Antibody replacements against antirepressor protein Cro

Target, antirepressor protein Cro from Enterobacteriaceae (residues unprefixed): MHECLKNKIHQKGLSQAGIARLIGLPQQVVSRWANGHQIPASRVLQLCEIMEWTVTPHELRPDIYPNPTDGLPCGNKCMANESLAVNNENHP

Starting Fv and first parent (heavy chain H:, light chain L:, each numbered sequentially): VH: QVQLVQSGAEVKKPGASVKVSCKAFGYTFTKYEMHWVRQAPGQGLEWVGWINPKTGGTNYAQKFQGRVTMTRDTSISTAYMELSRLRSDDTAVYYCARGRHGSGALVIWGQGTMVTVSS VL: DIQMTQSPSSVSASVGDRVTIACRASESIDRNLNWYQQRPGKAPQLLIYASSKLASGVPSRFSGSGSGTDFTLTINSLQPEDFATYYCQQDYSTEATFGGGTKLEIK

All structures and outcomes here are computed predictions, and none has been checked by experiment.

1. What happens with H:Arg98 to Leu plus H:Ser103 to Asn, both in CDR-H3? Result: The variant ranks far worse. In the parent, H:Arg98 only grazes target His91, while H:Ser103 rests against Leu14. The variant cannot be placed reliably on the target, so contacts cannot show which replacement is responsible.

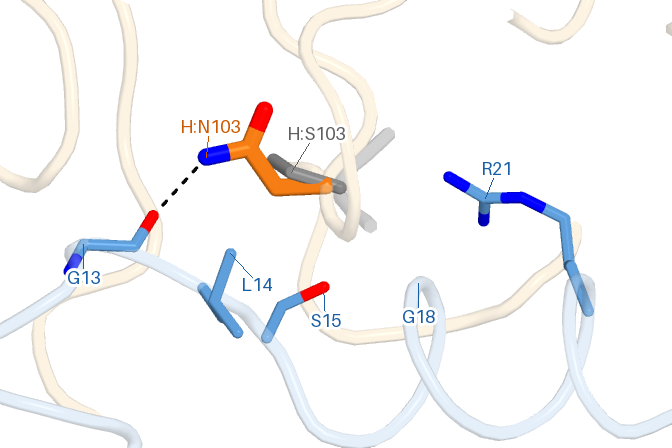
H:Ser103 (old side chain, gray) to Asn (new, orange), with target Leu14, Ser15 and Arg21 (blue). Dashes in these pictures mark polar contacts in a single prediction; the discussion ignores those that don't recur across predictions.

2. How does H:His101 to Leu in CDR-H3 fare alongside L:Lys53 to Arg in CDR-L2? Result: The pair is predicted to be very harmful. H:His101 hydrogen-bonds to the Ile50 backbone and lies against Ile50 and Glu52, while L:Lys53 meets His10, Gln11 and Gly13. No dependable complex emerges for the variant. Losing a polar ring at H:101 may matter, but neither replacement is isolated.

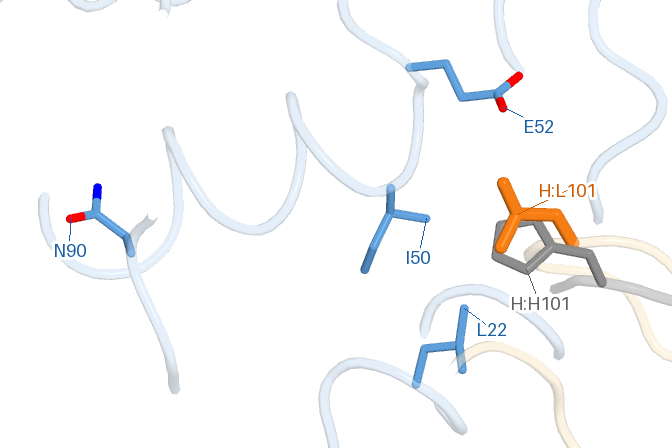
H:His101 to Leu, with target Leu22, Ile50 and Glu52.

3. What follows from H:Arg98 to Gln and H:Arg100 to His in CDR-H3? Result: This variant ranks worse. Both arginines only skim the target, whereas H:Gln98 hydrogen-bonds to Asn90 and H:His100 leans on Pro92. Hydrogen bonds to Arg21 and Gln11 appear elsewhere, but L:Asp91 loses its hydrogen bond and packing with Ser15 and its salt bridge to Arg21. Those losses probably outweigh the gains.

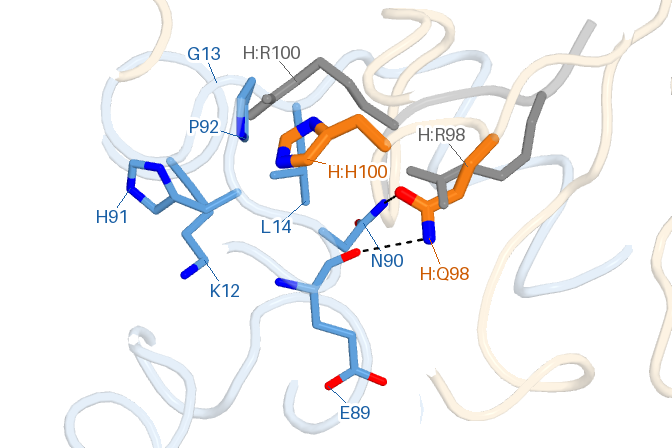
H:Arg98 to Gln and H:Arg100 to His, with target Asn90, His91 and Pro92.

4. What about H:Arg98 to Trp with H:Gly102 to Phe, in the same loop? Result: Together they rank far worse. The parent's H:Gly102 makes a backbone-to-backbone hydrogen bond with Ser15, and the variant has no trustworthy placement. Either bulky ring might crowd the interface or distort the loop. H:Arg98 may also support the loop's shape, despite its faint contact with His91.

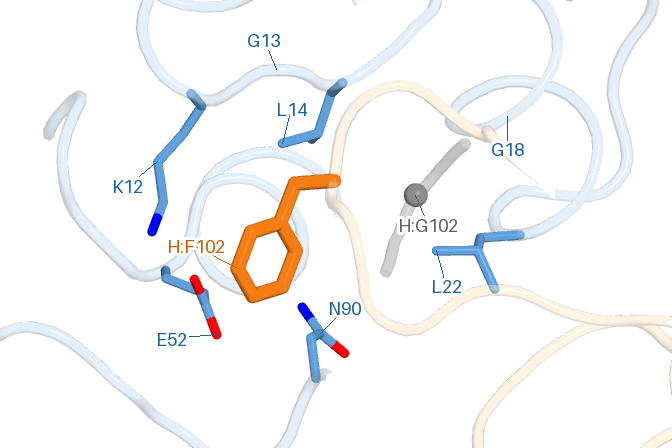
H:Gly102 to Phe, overlaid on the parent's pose, with target Leu14, Gly18 and Leu22.

5. What does L:Arg31 to Tyr do in CDR-L1? Result: It is predicted to be harmless, ranking about level, and the starting design remains the parent. Tyrosine lies against His10 as arginine does, and the L:Ala50 backbone gains a hydrogen bond to His10. Either side chain seems adequate for this contact.

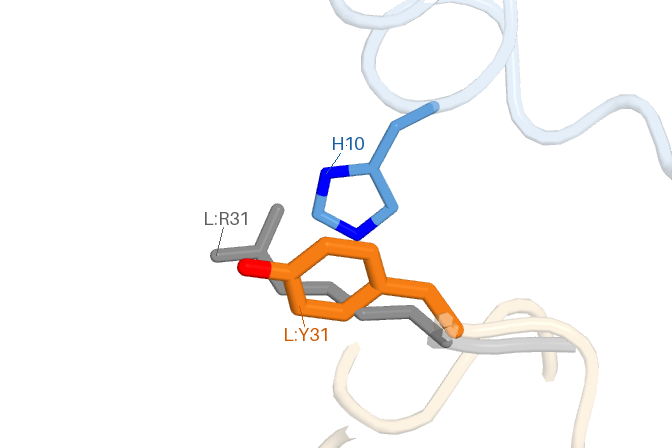
L:Arg31 to Tyr, with target His10.

6. How does H:Gly102 to Leu in CDR-H3 fare? Result: It ranks better and becomes the parent. Leucine keeps the backbone bond to Ser15 and reaches Leu14, Ile19, Leu22, Ile50 and Met51. Filling this hydrophobic pocket, which glycine cannot do, likely outweighs the packing lost at H:His101, H:Ser103 and L:Asn32. H:Arg100 also gains a hydrogen bond to the Lys12 backbone.

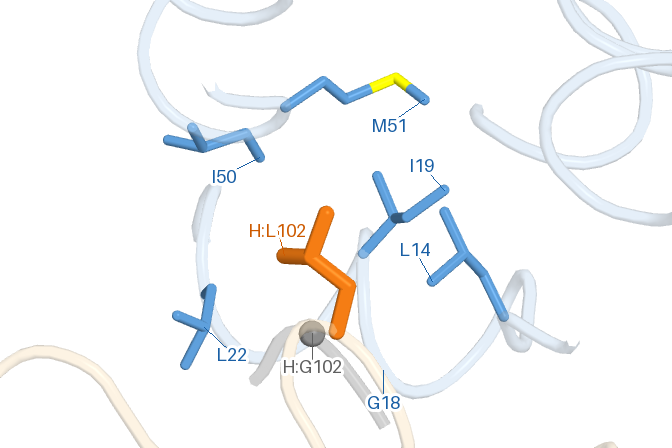
H:Gly102 to Leu, with target Leu14, Ile19, Leu22, Ile50 and Met51.

7. What happens when H:Glu33 to Ile in CDR-H1 accompanies L:Arg31 to Tyr? Result: The pair is predicted to be helpful, and both are carried forward. H:Ile33 gives up glutamate's salt bridge to Arg21 but still lies against that residue and now reaches Leu22. L:Tyr31 has no stable contact with His10 or any other target residue here, and alone it made little difference in variant 5. The added nonpolar packing by isoleucine is therefore the likelier cause.

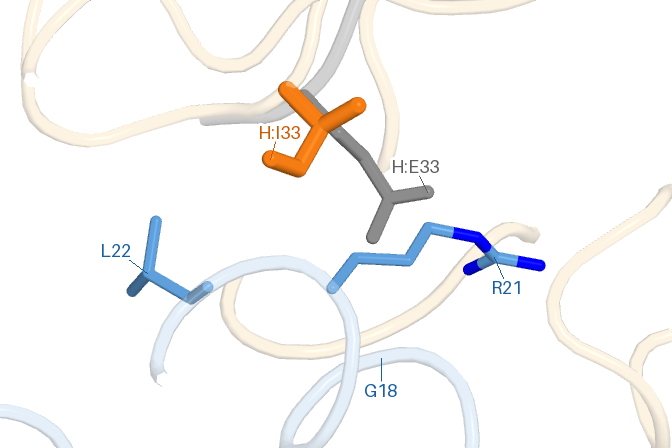
H:Glu33 to Ile, with target Gly18, Arg21 and Leu22.

8. What comes of H:His101 to Arg together with L:Tyr92 to Leu in CDR-L3? Result: The combination ranks worse. H:Arg101 preserves the hydrogen bond to the Ile50 backbone and the contact with Glu52, and L:Leu92 still meets Gln27. Elsewhere, H:Asn52 loses its hydrogen bond to the Leu22 backbone. That may contribute, but the contacts do not single out either replacement.

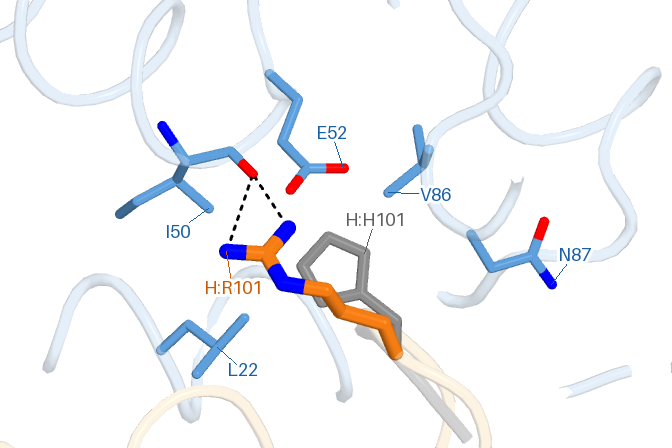
H:His101 to Arg, with target Leu22, Ile50 and Glu52.

9. How do H:Arg100 to Tyr and H:Gly104 to Asn in CDR-H3 affect the design? Result: They are predicted to be very harmful together. In the parent, H:Arg100 brushes Lys12 and Gly13, and H:Gly104 brushes Ser15 and Arg21. The variant's position on the target is uncertain. Glycine may permit a turn or close approach that asparagine hinders.

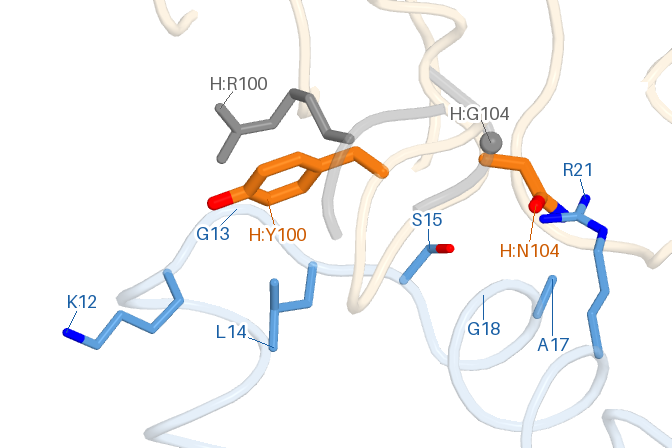
H:Arg100 to Tyr and H:Gly104 to Asn, overlaid on the parent's pose, with target Lys12, Gly13, Ser15 and Arg21.

10. What is the effect of L:Tyr92 to Asp? Result: The ranking is essentially unchanged, and the parent stays. Tyrosine rests on Gln27, while the shorter aspartate scarcely reaches Ala17 and Gln27. The ring's packing apparently contributes little.

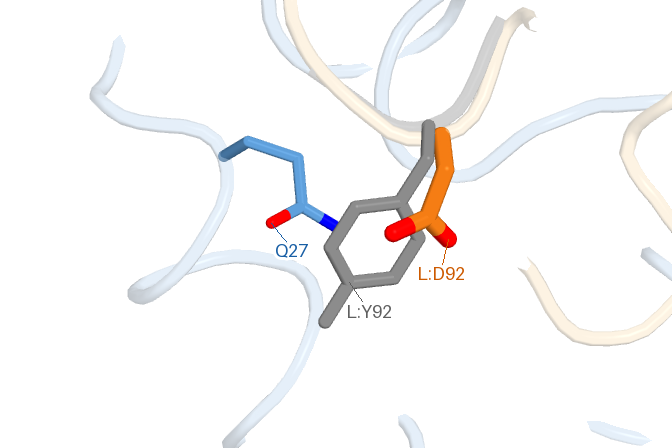
L:Tyr92 to Asp, with target Gln27.

11. What about H:Leu102 to Tyr? Result: It ranks far worse. Tyrosine retains the Ser15 backbone bond and most pocket contacts, but loses Met51. H:His101 loses its bond to Ile50 and its contact with Glu52, and the salt bridge from H:Lys31 to Glu52 disappears. New light-chain contacts with Lys6 and His10 do not compensate. The larger, hydroxyl-bearing ring probably fits the pocket poorly and displaces its neighbors.

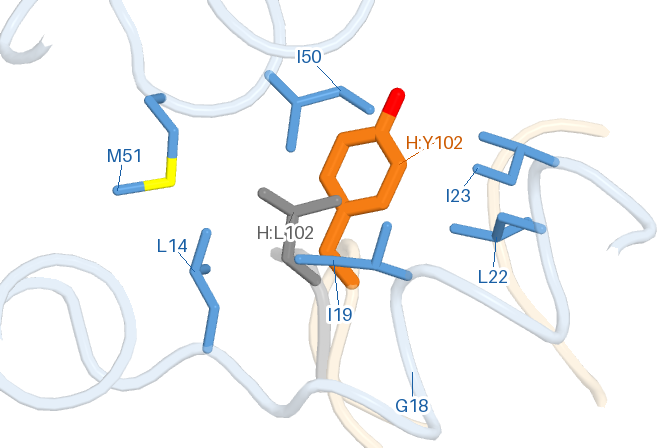
H:Leu102 to Tyr, with target Leu14, Ile19, Leu22, Ile50 and Met51.

12. How does L:Tyr92 to Gln compare with the parent? Result: It is predicted to be harmless, with no real gain, and is not kept. Like aspartate, glutamine trades packing on Gln27 for glancing contact with Ala17 and Gln27, again suggesting that this position needs no ring.

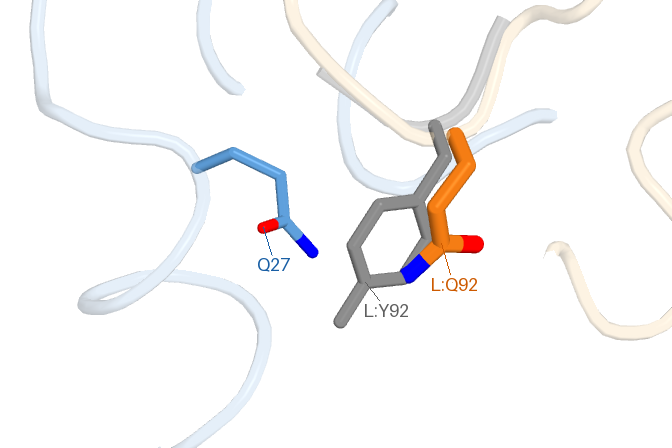
L:Tyr92 to Gln, with target Gln27.

13. What follows from H:His101 to Tyr with L:Lys53 to Arg? Result: The variant ranks better and becomes the parent. H:Tyr101 keeps the Ile50 backbone bond and the Glu52 contact, and adds packing against Leu22 and Ile50. L:Arg53 stays against Gly13 and adds hydrogen bonds to the backbones of His10 and Gln11, although H:Asn52 loses one to the Arg21 backbone. Both the broader ring and arginine's extra donors may help. Variant 2 also carried L:Arg53, on an earlier parent, which hints that the choice at H:101 matters.

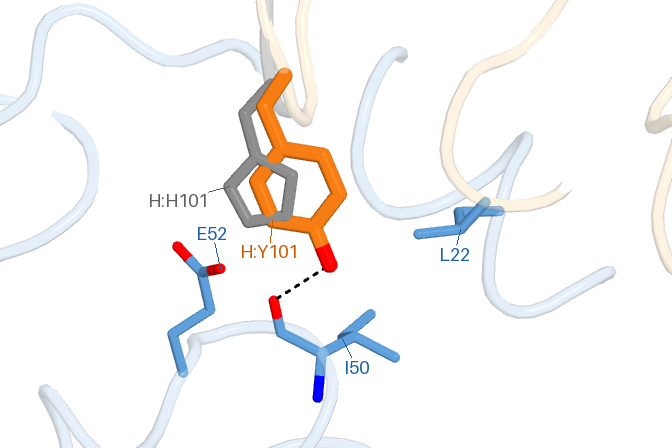
H:His101 to Tyr, with target Leu22, Ile50 and Glu52.

14. What does H:Arg100 to Tyr do alone? Result: It ranks about the same, so arginine stays. Arginine's hydrogen bond to the Gly13 backbone is lost, and tyrosine finds no lasting contact, so that bond seems dispensable. This points to H:Gly104 to Asn as the trouble in variant 9, though the parents differ.

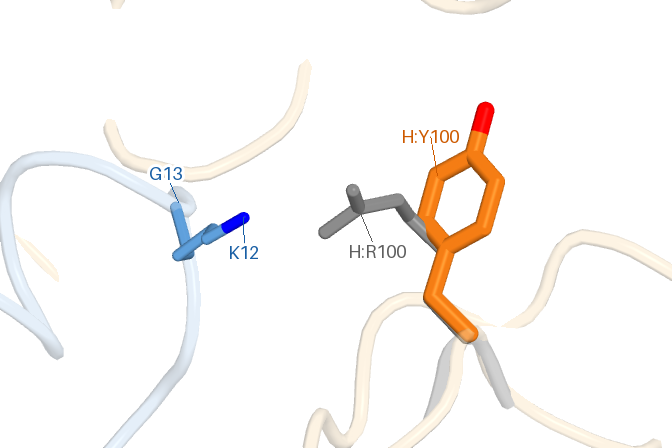
H:Arg100 to Tyr, with target Lys12 and Gly13.

15. What happens with H:Ser103 to Gln plus L:Asn32 to Trp in CDR-L1? Result: The pair is predicted to be harmless but no better, and the parent stands. Both original residues touch the target only lightly. H:Gln103 hydrogen-bonds to the Gly13 backbone and meets Leu14, while L:Trp32 bonds to the Leu14 backbone and covers Ser15 and Gln16. The contacts do not explain why these additions bring no gain.

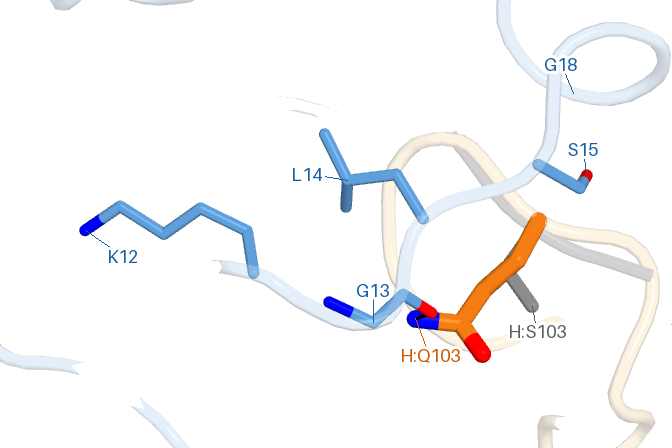
H:Ser103 to Gln, with target Gly13, Leu14 and Ser15.

The best design overall is variant 13, which ranks far better than the start and has a confidently predicted interface. It carries H:Glu33 to Ile, H:His101 to Tyr, H:Gly102 to Leu, L:Arg31 to Tyr and L:Lys53 to Arg.

Final sequence: VH: QVQLVQSGAEVKKPGASVKVSCKAFGYTFTKYIMHWVRQAPGQGLEWVGWINPKTGGTNYAQKFQGRVTMTRDTSISTAYMELSRLRSDDTAVYYCARGRYLSGALVIWGQGTMVTVSS VL: DIQMTQSPSSVSASVGDRVTIACRASESIDYNLNWYQQRPGKAPQLLIYASSRLASGVPSRFSGSGSGTDFTLTINSLQPEDFATYYCQQDYSTEATFGGGTKLEIK

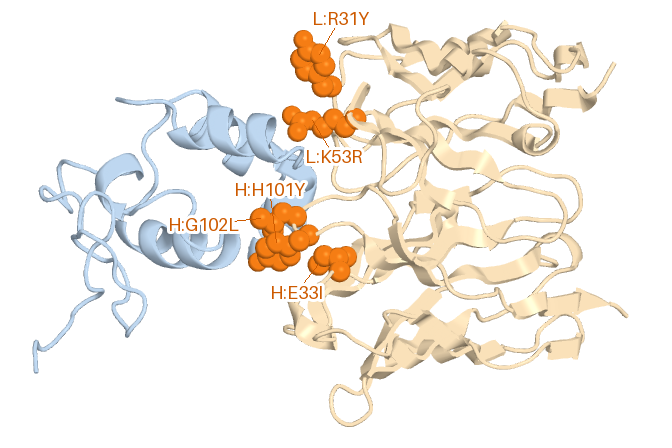
The final complex, with the target pale blue, the binder pale orange and side chains that differ from the start as orange spheres.

For this target, the predictions favor a medium-sized aliphatic side chain, leucine, at H:102, in the pocket formed by Leu14, Ile19, Leu22, Ile50 and Met51. With less certainty, since they come from paired replacements, they favor nonpolar isoleucine at H:33 beside Arg21 and Leu22, aromatic tyrosine at H:101 against Ile50, and arginine at L:53 bonding to the target backbone. They also favor preserving the polar links from L:Asp91 to Ser15 and Arg21, H:Lys31 to Glu52, and H:Asn52 to Leu22. L:31, L:92 and H:100 tolerate the single replacements tried. The predictions argue against an aromatic ring at H:102 and, more tentatively, against leucine or arginine at H:101 and against replacing H:Arg98 or H:Gly104.